# An antibody Fv against ribosomal silencing factor RsfS

The target was RsfS from Alphaproteobacteria, a factor that binds the large ribosomal subunit and keeps it from joining the small one.

Target sequence: MIDVVLDSLDDAKAENTVAIDITGKSSLSDHMVVTSGRSHRHVGAVADQLMRALKDEGYGSPRVEGLPHCDWVLVDGGDVIVHIFRPEVREFYNIEKMWQAEFSDNPN

Starting Fv: VH: EVQLQQSGAELVKPGASVKISCKASGYISIYDDINWVKQSRGKSLEWIGYIVLGNGNTNYNQRFKGKATLTVDKSSSTAYIQLNSLTSEDSAVYYCARAEIPTPIVMKYWGQGTSVTVSS VL: DIVMTQTTSSLSASLGDRVTISCRASQDIEKHLNWYQQKPDGTVKLLLYYTSTLHSGVPSRFSGSGSGTDYSLTISNLEPEDIATYYCQQGYSIYLTFGGGTKLEIK

In silico complex, binder last:
Amino acid sequence: MIDVVLDSLDDAKAENTVAIDITGKSSLSDHMVVTSGRSHRHVGAVADQLMRALKDEGYGSPRVEGLPHCDWVLVDGGDVIVHIFRPEVREFYNIEKMWQAEFSDNPN
Amino acid sequence: EVQLQQSGAELVKPGASVKISCKASGYISIYDDINWVKQSRGKSLEWIGYIVLGNGNTNYNQRFKGKATLTVDKSSSTAYIQLNSLTSEDSAVYYCARAEIPTPIVMKYWGQGTSVTVSS
Amino acid sequence: DIVMTQTTSSLSASLGDRVTISCRASQDIEKHLNWYQQKPDGTVKLLLYYTSTLHSGVPSRFSGSGSGTDYSLTISNLEPEDIATYYCQQGYSIYLTFGGGTKLEIK
Repeated sequence: MIDVVLDSLDDAKAENTVAIDITGKSSLSDHMVVTSGRSHRHVGAVADQLMRALKDEGYGSPRVEGLPHCDWVLVDGGDVIVHIFRPEVREFYNIEKMWQAEFSDNPN
Repeated sequence: EVQLQQSGAELVKPGASVKISCKASGYISIYDDINWVKQSRGKSLEWIGYIVLGNGNTNYNQRFKGKATLTVDKSSSTAYIQLNSLTSEDSAVYYCARAEIPTPIVMKYWGQGTSVTVSS
Repeated sequence: DIVMTQTTSSLSASLGDRVTISCRASQDIEKHLNWYQQKPDGTVKLLLYYTSTLHSGVPSRFSGSGSGTDYSLTISNLEPEDIATYYCQQGYSIYLTFGGGTKLEIK
């Protein structure tokens, strides 16, 4: 699933994609993916393309929240949860840093 | 069901500070935010800023930078606004309001409001 | 800063009427427009968000429309509990702004 997600985000020109292995930290998902769209409309397009890609690969229809506002769209594929942000919103919430700080350390 | 309970009314002197609490009950996500809104007597609602519960990051209306400080205590699910160097122009009702993911900037749940009166 | 304008500050109508409250933005806000109701006792509730999406528990007699800079809230079949002040708020910018409010009175 993660490979389908990352390929779809790249094809849709999503920006600054980060994938985080959360296996063992969440009972429902193995990966959290955080990415950005350049505008509300681009965020929506990235989300639509991802939903279609997951369905075409046989994973079914994911649960989606945040449409049609597109400030922050959540695509829940089960094993992979994807957060698609406008950049300004992403900066303030910074959810990937919350998980990285709690889950993994960088060498000093 | 989410509820926001604010601290009681404040009567304070000019130049003092006041700290208002907003306690959230029910399920609280670390991704949610608490907004603060000012309403002077007979006036419109004026957005002060918000704070993200999970990381304490703040976004302020420029007009309130230096006047207001937003903080959060995650362990008690309580957000705070501190108002400094109070003047009569700070006399107002102050509301807290919660936005939930993934609809940030939409104030879905509101506290009851806290009246602040600044008098000599 | 995005200025939100509600040119009608006060409105009177009869029970059962349909009323429309207008809100104009100083720039295109791409339907990122929310509506709030403030009762006379000061209680504030979200009615609609993203122009036309009803918040949970809001009666279907409330509806919203608009695009670009021009937005409206419509209340059909006015009931006594609709006595309130109605505020629009834009969420296009992360720096939020409210309209001046429209006070609805029922004759």

The site combined a helical surface around target F92, Y93, I95 and M98 with strand residues E65 and W72 and the loop between them, which held P68, H69 and D71. Target H40 lay at one edge. Numbering ran sequentially along each chain, with no antibody scheme applied, and binder residues are marked VH or VL.

All structures and binding effects here are model predictions, and none was measured in an experiment. Each mutant was built on the current lead, initially the starting Fv, and compared with it.

## Contacts with the target helices and the P68–H69 loop

VH D33V replaced a CDR-H1 aspartate that hydrogen-bonded to target Y93. Predicted binding was about the same, and the replacement was not kept. Valine packed against Y93, and VH Y50 and V52 picked up target F92, while VH I30 lost target M98 and VL I94 lost F92. The hydrogen bond seemed dispensable, perhaps because nonpolar contact made up for it.

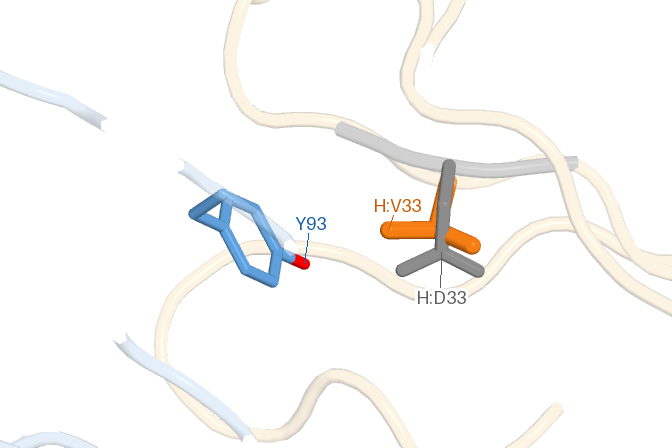
VH D33V beside target Y93, with the old side chain in gray, the new one in orange and target residues in blue. These views use one predicted model apiece and draw its polar contacts as dashes; the description keeps to bonds found in a majority of the models.

VL Y50F removed the hydroxyl from a CDR-L2 tyrosine that rested on target P68 and H69. The mutant scored level with the current lead, which stayed in place. Phenylalanine touched the same two residues, suggesting that the ring supplied the useful contact. Aromatic faces commonly stack well against proline and histidine.

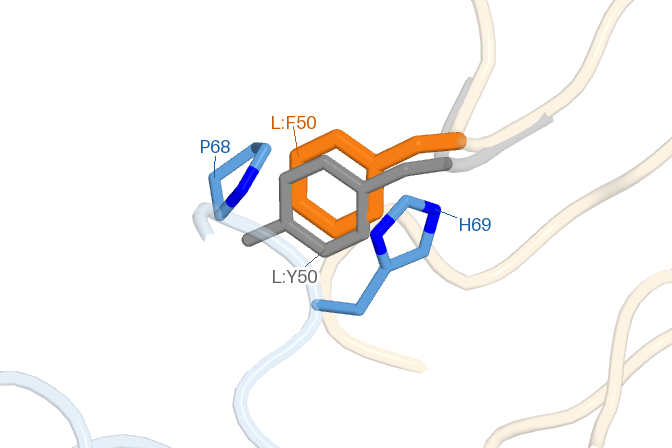
VL Y50F with target P68 and H69.

VH T58Y + VL Y50D changed a CDR-H2 threonine that only grazed target F92, along with the tyrosine on target P68 and H69. Predicted binding was weaker. The complex could not be modelled reliably, so no new contacts could be read. Losing the VL ring was a plausible cause, though this pair alone could not separate the two replacements.

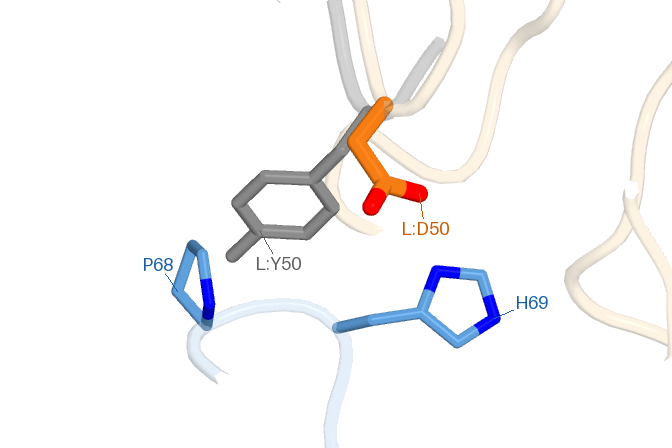
VL Y50D, one replacement of the pair, with target P68 and H69.

VH Y31E + N59G altered both CDR-H1 and CDR-H2. VH Y31 had packed against target W72, I95 and M98 and hydrogen-bonded to W99, while VH N59 lay against target F92. This mutant scored below the current lead and had no dependable pose. Glutamate would bring a charge into a largely hydrophobic patch, and glycine would give up side-chain contact with F92. Either could have contributed.

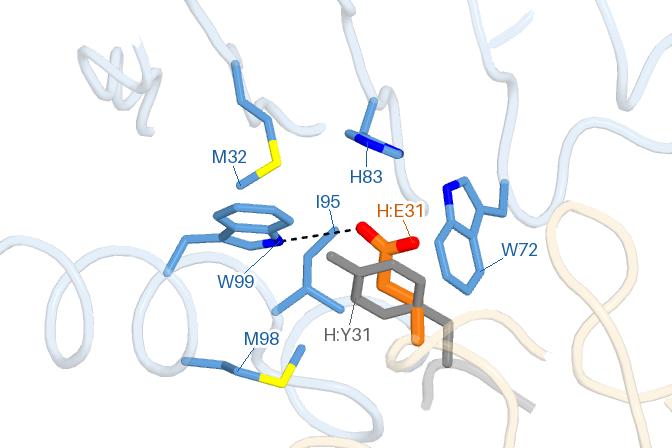
VH Y31E among target M32, W72, H83, I95, M98 and W99.

VL Y50G removed the whole side chain that covered target P68 and H69. The prediction was for weaker binding, with the Fv's placement uncertain. Since phenylalanine had been tolerated, the likely cost was the missing ring, although glycine could also have loosened CDR-L2.

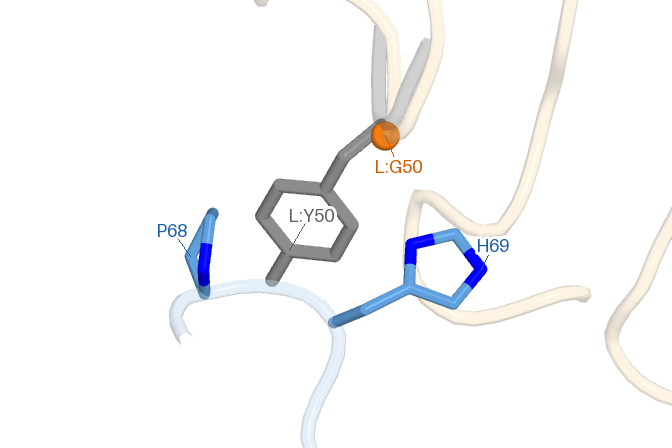
VL Y50G next to target P68 and H69.

VL Y50D, this time alone, put aspartate in place of the tyrosine on target P68 and H69. It scored below the current lead and gave no trustworthy complex. A short carboxylate probably could not cover the loop as a ring did. This replacement was therefore enough to account for the drop in the earlier pair, leaving the effect of VH T58Y unknown.

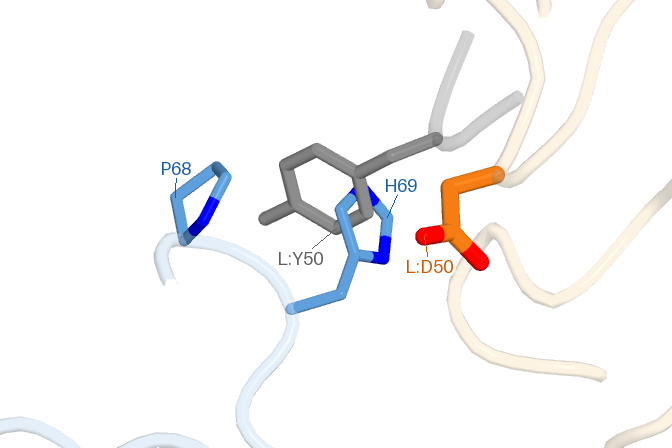
The single replacement VL Y50D with target P68 and H69.

VH N55D + VL Y50P paired another change to that tyrosine with one in CDR-H2, where VH N55 hydrogen-bonded to the backbone of target F92 and Y93 and touched M98. Binding was predicted to be weaker, and no reliable pose emerged. Aspartate lacks the amide NH2 that lets asparagine donate to backbone carbonyls, while proline removes the aromatic ring and constrains the loop. The two effects could not be told apart.

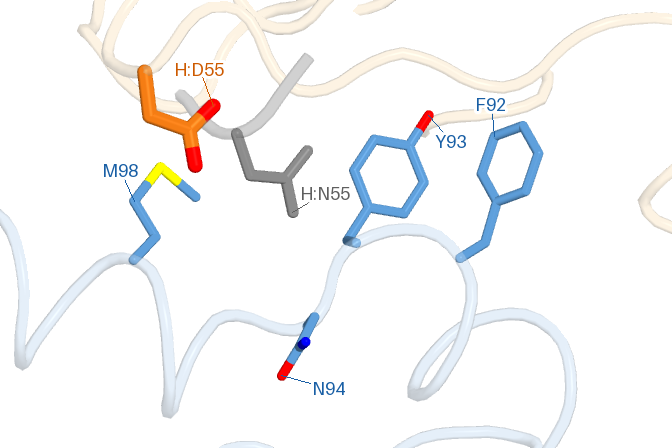
VH N55D near target F92, Y93, N94 and M98.

## CDR-H2 and its neighbours across the interface

VH V52L lengthened a CDR-H2 side chain that packed on target Y93. The score was essentially unchanged, so valine stayed. Leucine still met Y93; elsewhere, VH Y31 gained packing with target W99 and VH Y50 with F92, while VL I94 lost target E88. The position appeared to accept a somewhat larger aliphatic residue without profiting from it.

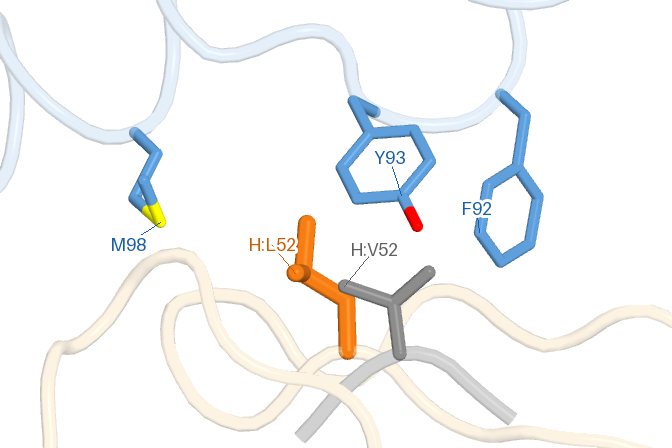
VH V52L with target F92, Y93 and M98.

VL G91L added a side chain to a CDR-L3 glycine that had only marginal contact with target D71. Predicted binding held steady, and the current lead was retained. Leucine came no more into contact with D71 than glycine had, so the added bulk apparently found little target surface to use.

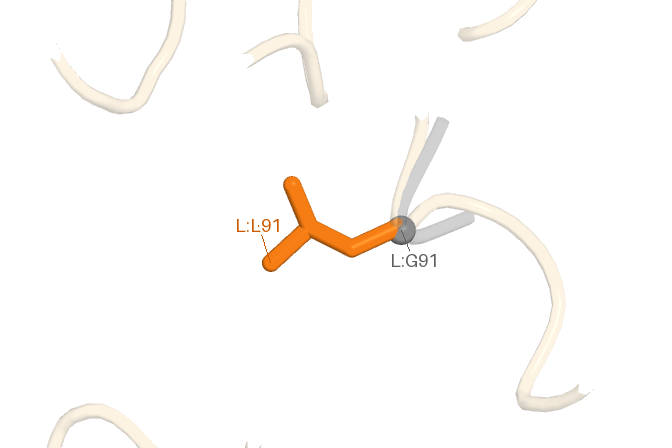
VL G91L, with no target residue close enough to be drawn.

VL Y50N offered a neutral amide in place of the ring on target P68 and H69. This mutant scored below the current lead, and its pose was unresolved. As uncharged asparagine also did poorly, charge was unlikely to be the whole problem with aspartate. A need for aromatic packing fitted all the variants at this position.

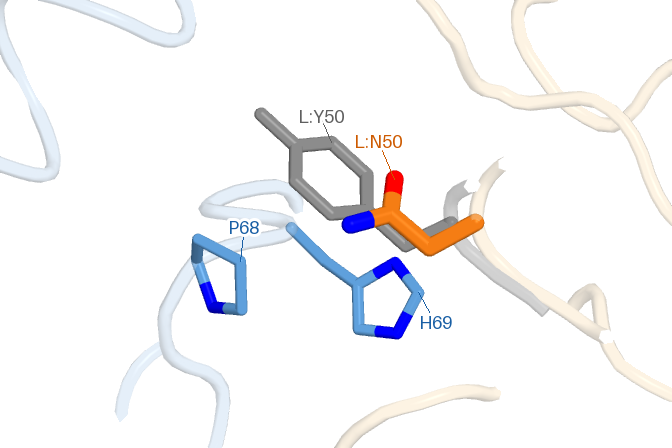
VL Y50N alongside target P68 and H69.

VH Y31R + N57A replaced the tyrosine that contacted target W72, I95, M98 and W99, together with a CDR-H2 asparagine bonded to the backbone of target F92. Predicted binding weakened, and the model settled on no convincing complex. Arginine may have suited the hydrophobic patch poorly, and alanine could not make the side-chain hydrogen bond. Both charged replacements of VH Y31 had come with a second change, so the case for its ring remained indirect.

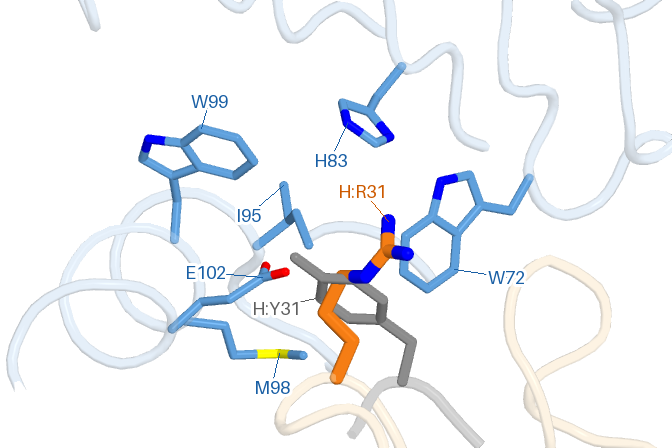
VH Y31R among target W72, H83, I95, M98, W99 and E102.

VH G54E + N59F enlarged two CDR-H2 residues, a glycine that brushed target M98 and the asparagine against target F92. The pair scored below the current lead, with no pose firm enough to interpret. Glutamate might have strained a turn that relied on glycine, or phenylalanine might have crowded F92, but neither was tested alone.

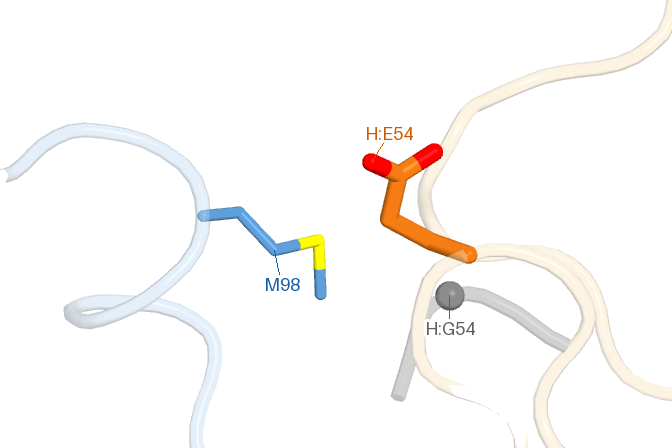
VH G54E near target M98.

## CDR-L1 and target H40

VL E30H replaced a CDR-L1 glutamate that made only slight contact with target H40. Predicted binding was weaker, and the mutant could not be placed with confidence. So small a contact did not explain the loss, though the acid may have been attracted to H40 or other basic residues nearby.

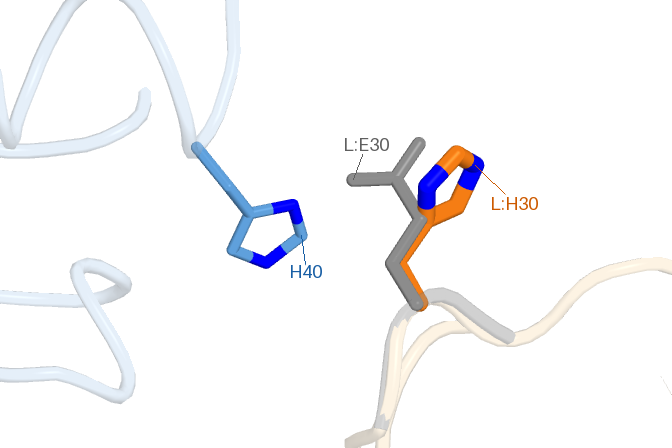
VL E30H, laid onto the earlier design's pose, with target H40.

VL E30N exchanged the same glutamate, at the fringe of target H40, for a shorter neutral residue. It also scored below the current lead and lacked a reliable pose. Both replacements removed a negative charge, which was consistent with an electrostatic role but did not establish one.

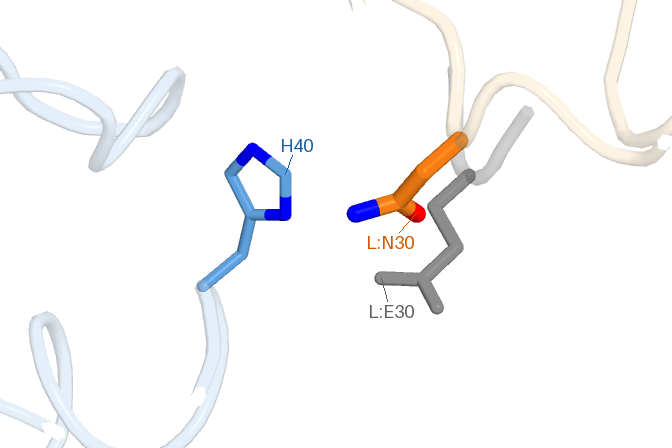
VL E30N with target H40.

## CDR-H3 and the target's E65–W72 segment

VH T103Y changed a CDR-H3 threonine that packed on target H69. Predicted binding was stronger, and this mutant became the current lead. Tyrosine kept H69, added packing on target G66 and hydrogen-bonded to the G66 backbone. Two hydrogen bonds disappeared, from VL H32 to target H40 and from the VL Y92 backbone to target R86. The longer side chain probably outweighed those losses by covering more of the loop, where a glycine leaves the backbone accessible.

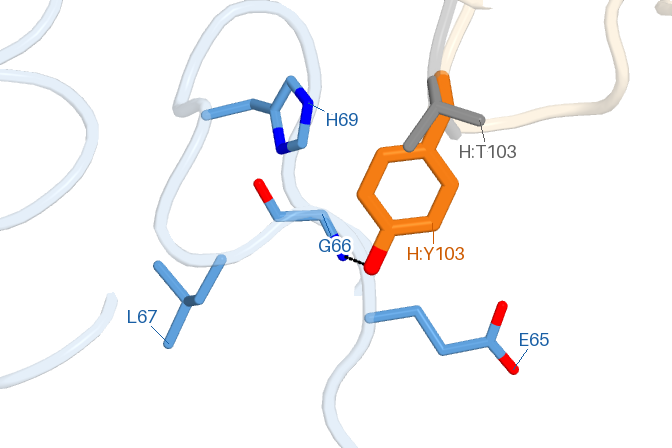
VH T103Y with target E65, G66, L67 and H69.

VH I101G removed a CDR-H3 side chain that lay against target W72. The mutant scored above the current lead and took its place, carrying VH Y103 with it. Glycine hardly reached W72, and VH Y31 lost target M98, but VH Y103 gained target E65 and VH V106 gained H69. Removing a branched side chain may have let CDR-H3 settle better against the target, so that the benefit arose at neighbouring positions.

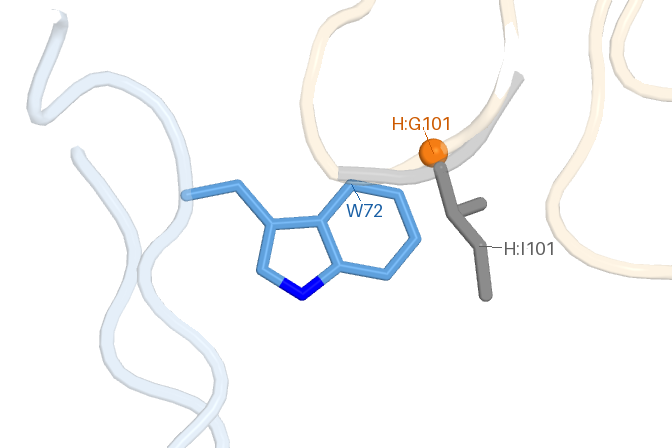
VH I101G beside target W72.

## The VH surface facing target F92 and Y93

VH D33L + I105Y replaced the aspartate bonded to target Y93 and a CDR-H3 isoleucine that touched target H69 in the current lead. Predicted binding strengthened, and both replacements were carried forward. Leucine packed on target F92 and Y93, and tyrosine on target D71 and V89. VH Y31 regained target M98 and formed a backbone hydrogen bond to Y93, while VH P104 reached D71. Broader packing around the target's aromatic pair was a likely reason. Valine at VH 33 had been neutral in the starting Fv, so the gain could have come from leucine's longer reach, the new tyrosine, or both.

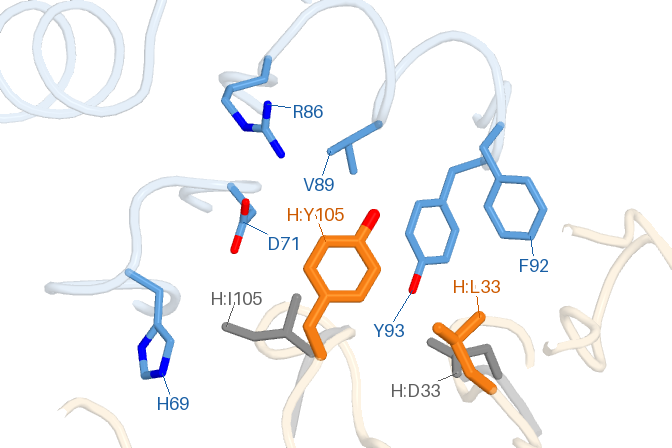
VH D33L + I105Y with target H69, D71, R86, V89, F92 and Y93.

VH Y50F took the hydroxyl off a CDR-H2 tyrosine that packed on target F92 in the current lead. It scored above that design and was adopted. The ring stayed on F92, VH V52 gained target M98, VH N55 recovered a hydrogen bond to the F92 backbone, and the VH G101 backbone bonded to target Y93. VH N57 lost its packing on F92. A fully nonpolar ring may have fitted this hydrophobic environment better and allowed its neighbours to adjust.

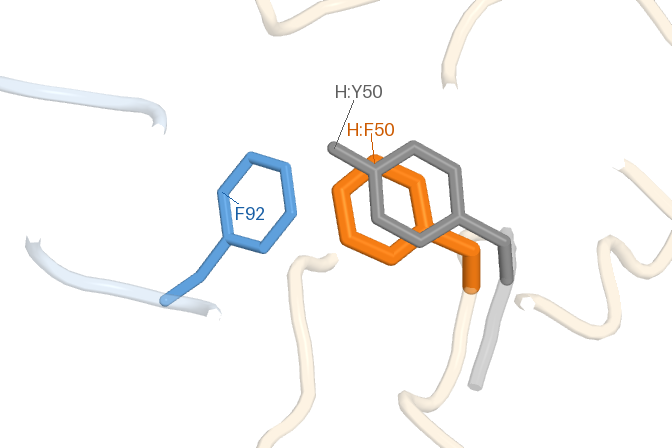
VH Y50F against target F92.

## The assembled interface

The best design was VH D33L + Y50F + I101G + T103Y + I105Y, with VL unchanged. It scored far above the starting Fv, and its interface was predicted with confidence.

Final Fv: VH: EVQLQQSGAELVKPGASVKISCKASGYISIYDLINWVKQSRGKSLEWIGFIVLGNGNTNYNQRFKGKATLTVDKSSSTAYIQLNSLTSEDSAVYYCARAEGPYPYVMKYWGQGTSVTVSS VL: DIVMTQTTSSLSASLGDRVTISCRASQDIEKHLNWYQQKPDGTVKLLLYYTSTLHSGVPSRFSGSGSGTDYSLTISNLEPEDIATYYCQQGYSIYLTFGGGTKLEIK

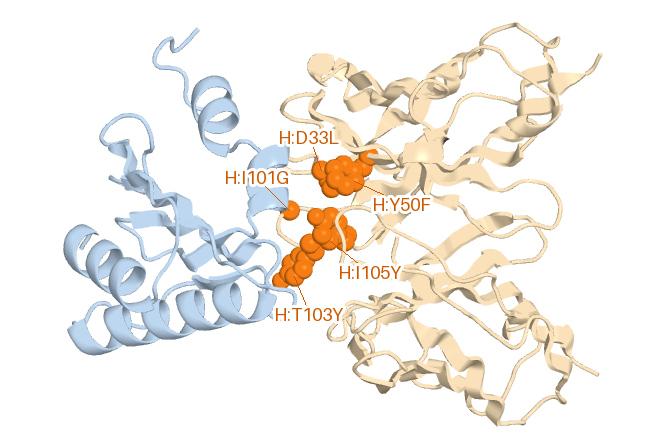
The whole final complex, with the target in pale blue, the binder in pale orange and side chains that differ from the start as orange spheres.

## What RsfS wanted from a binder

The predictions favored a nonpolar surface around target F92 and Y93, formed by VH L33, F50, V52, P104 and Y105. Polar contacts bordered it: VH N55 and N57 bonded to the target backbone, and the backbones of VH Y31 and G101 bonded to Y93. The ring of VH Y31 also covered target W72, I95 and M98.

On the target's G66–H69 loop, the predictions favored aromatic residues. Tyrosine at VH 103 provided both packing and hydrogen bonds to the G66 and L67 backbone, and either tyrosine or phenylalanine served at VL 50. Glycine was preferred to isoleucine at VH 101, probably for the freedom it gave CDR-H3.

The clearest things to avoid were small or polar replacements for the ring at VL 50, and histidine or asparagine in place of VL E30. Charges at VH 31 and changes to VH G54, N55, N57 or N59 also called for caution, although that evidence came only from paired replacements. Extra bulk at VH 52 or VL 91 brought no predicted benefit.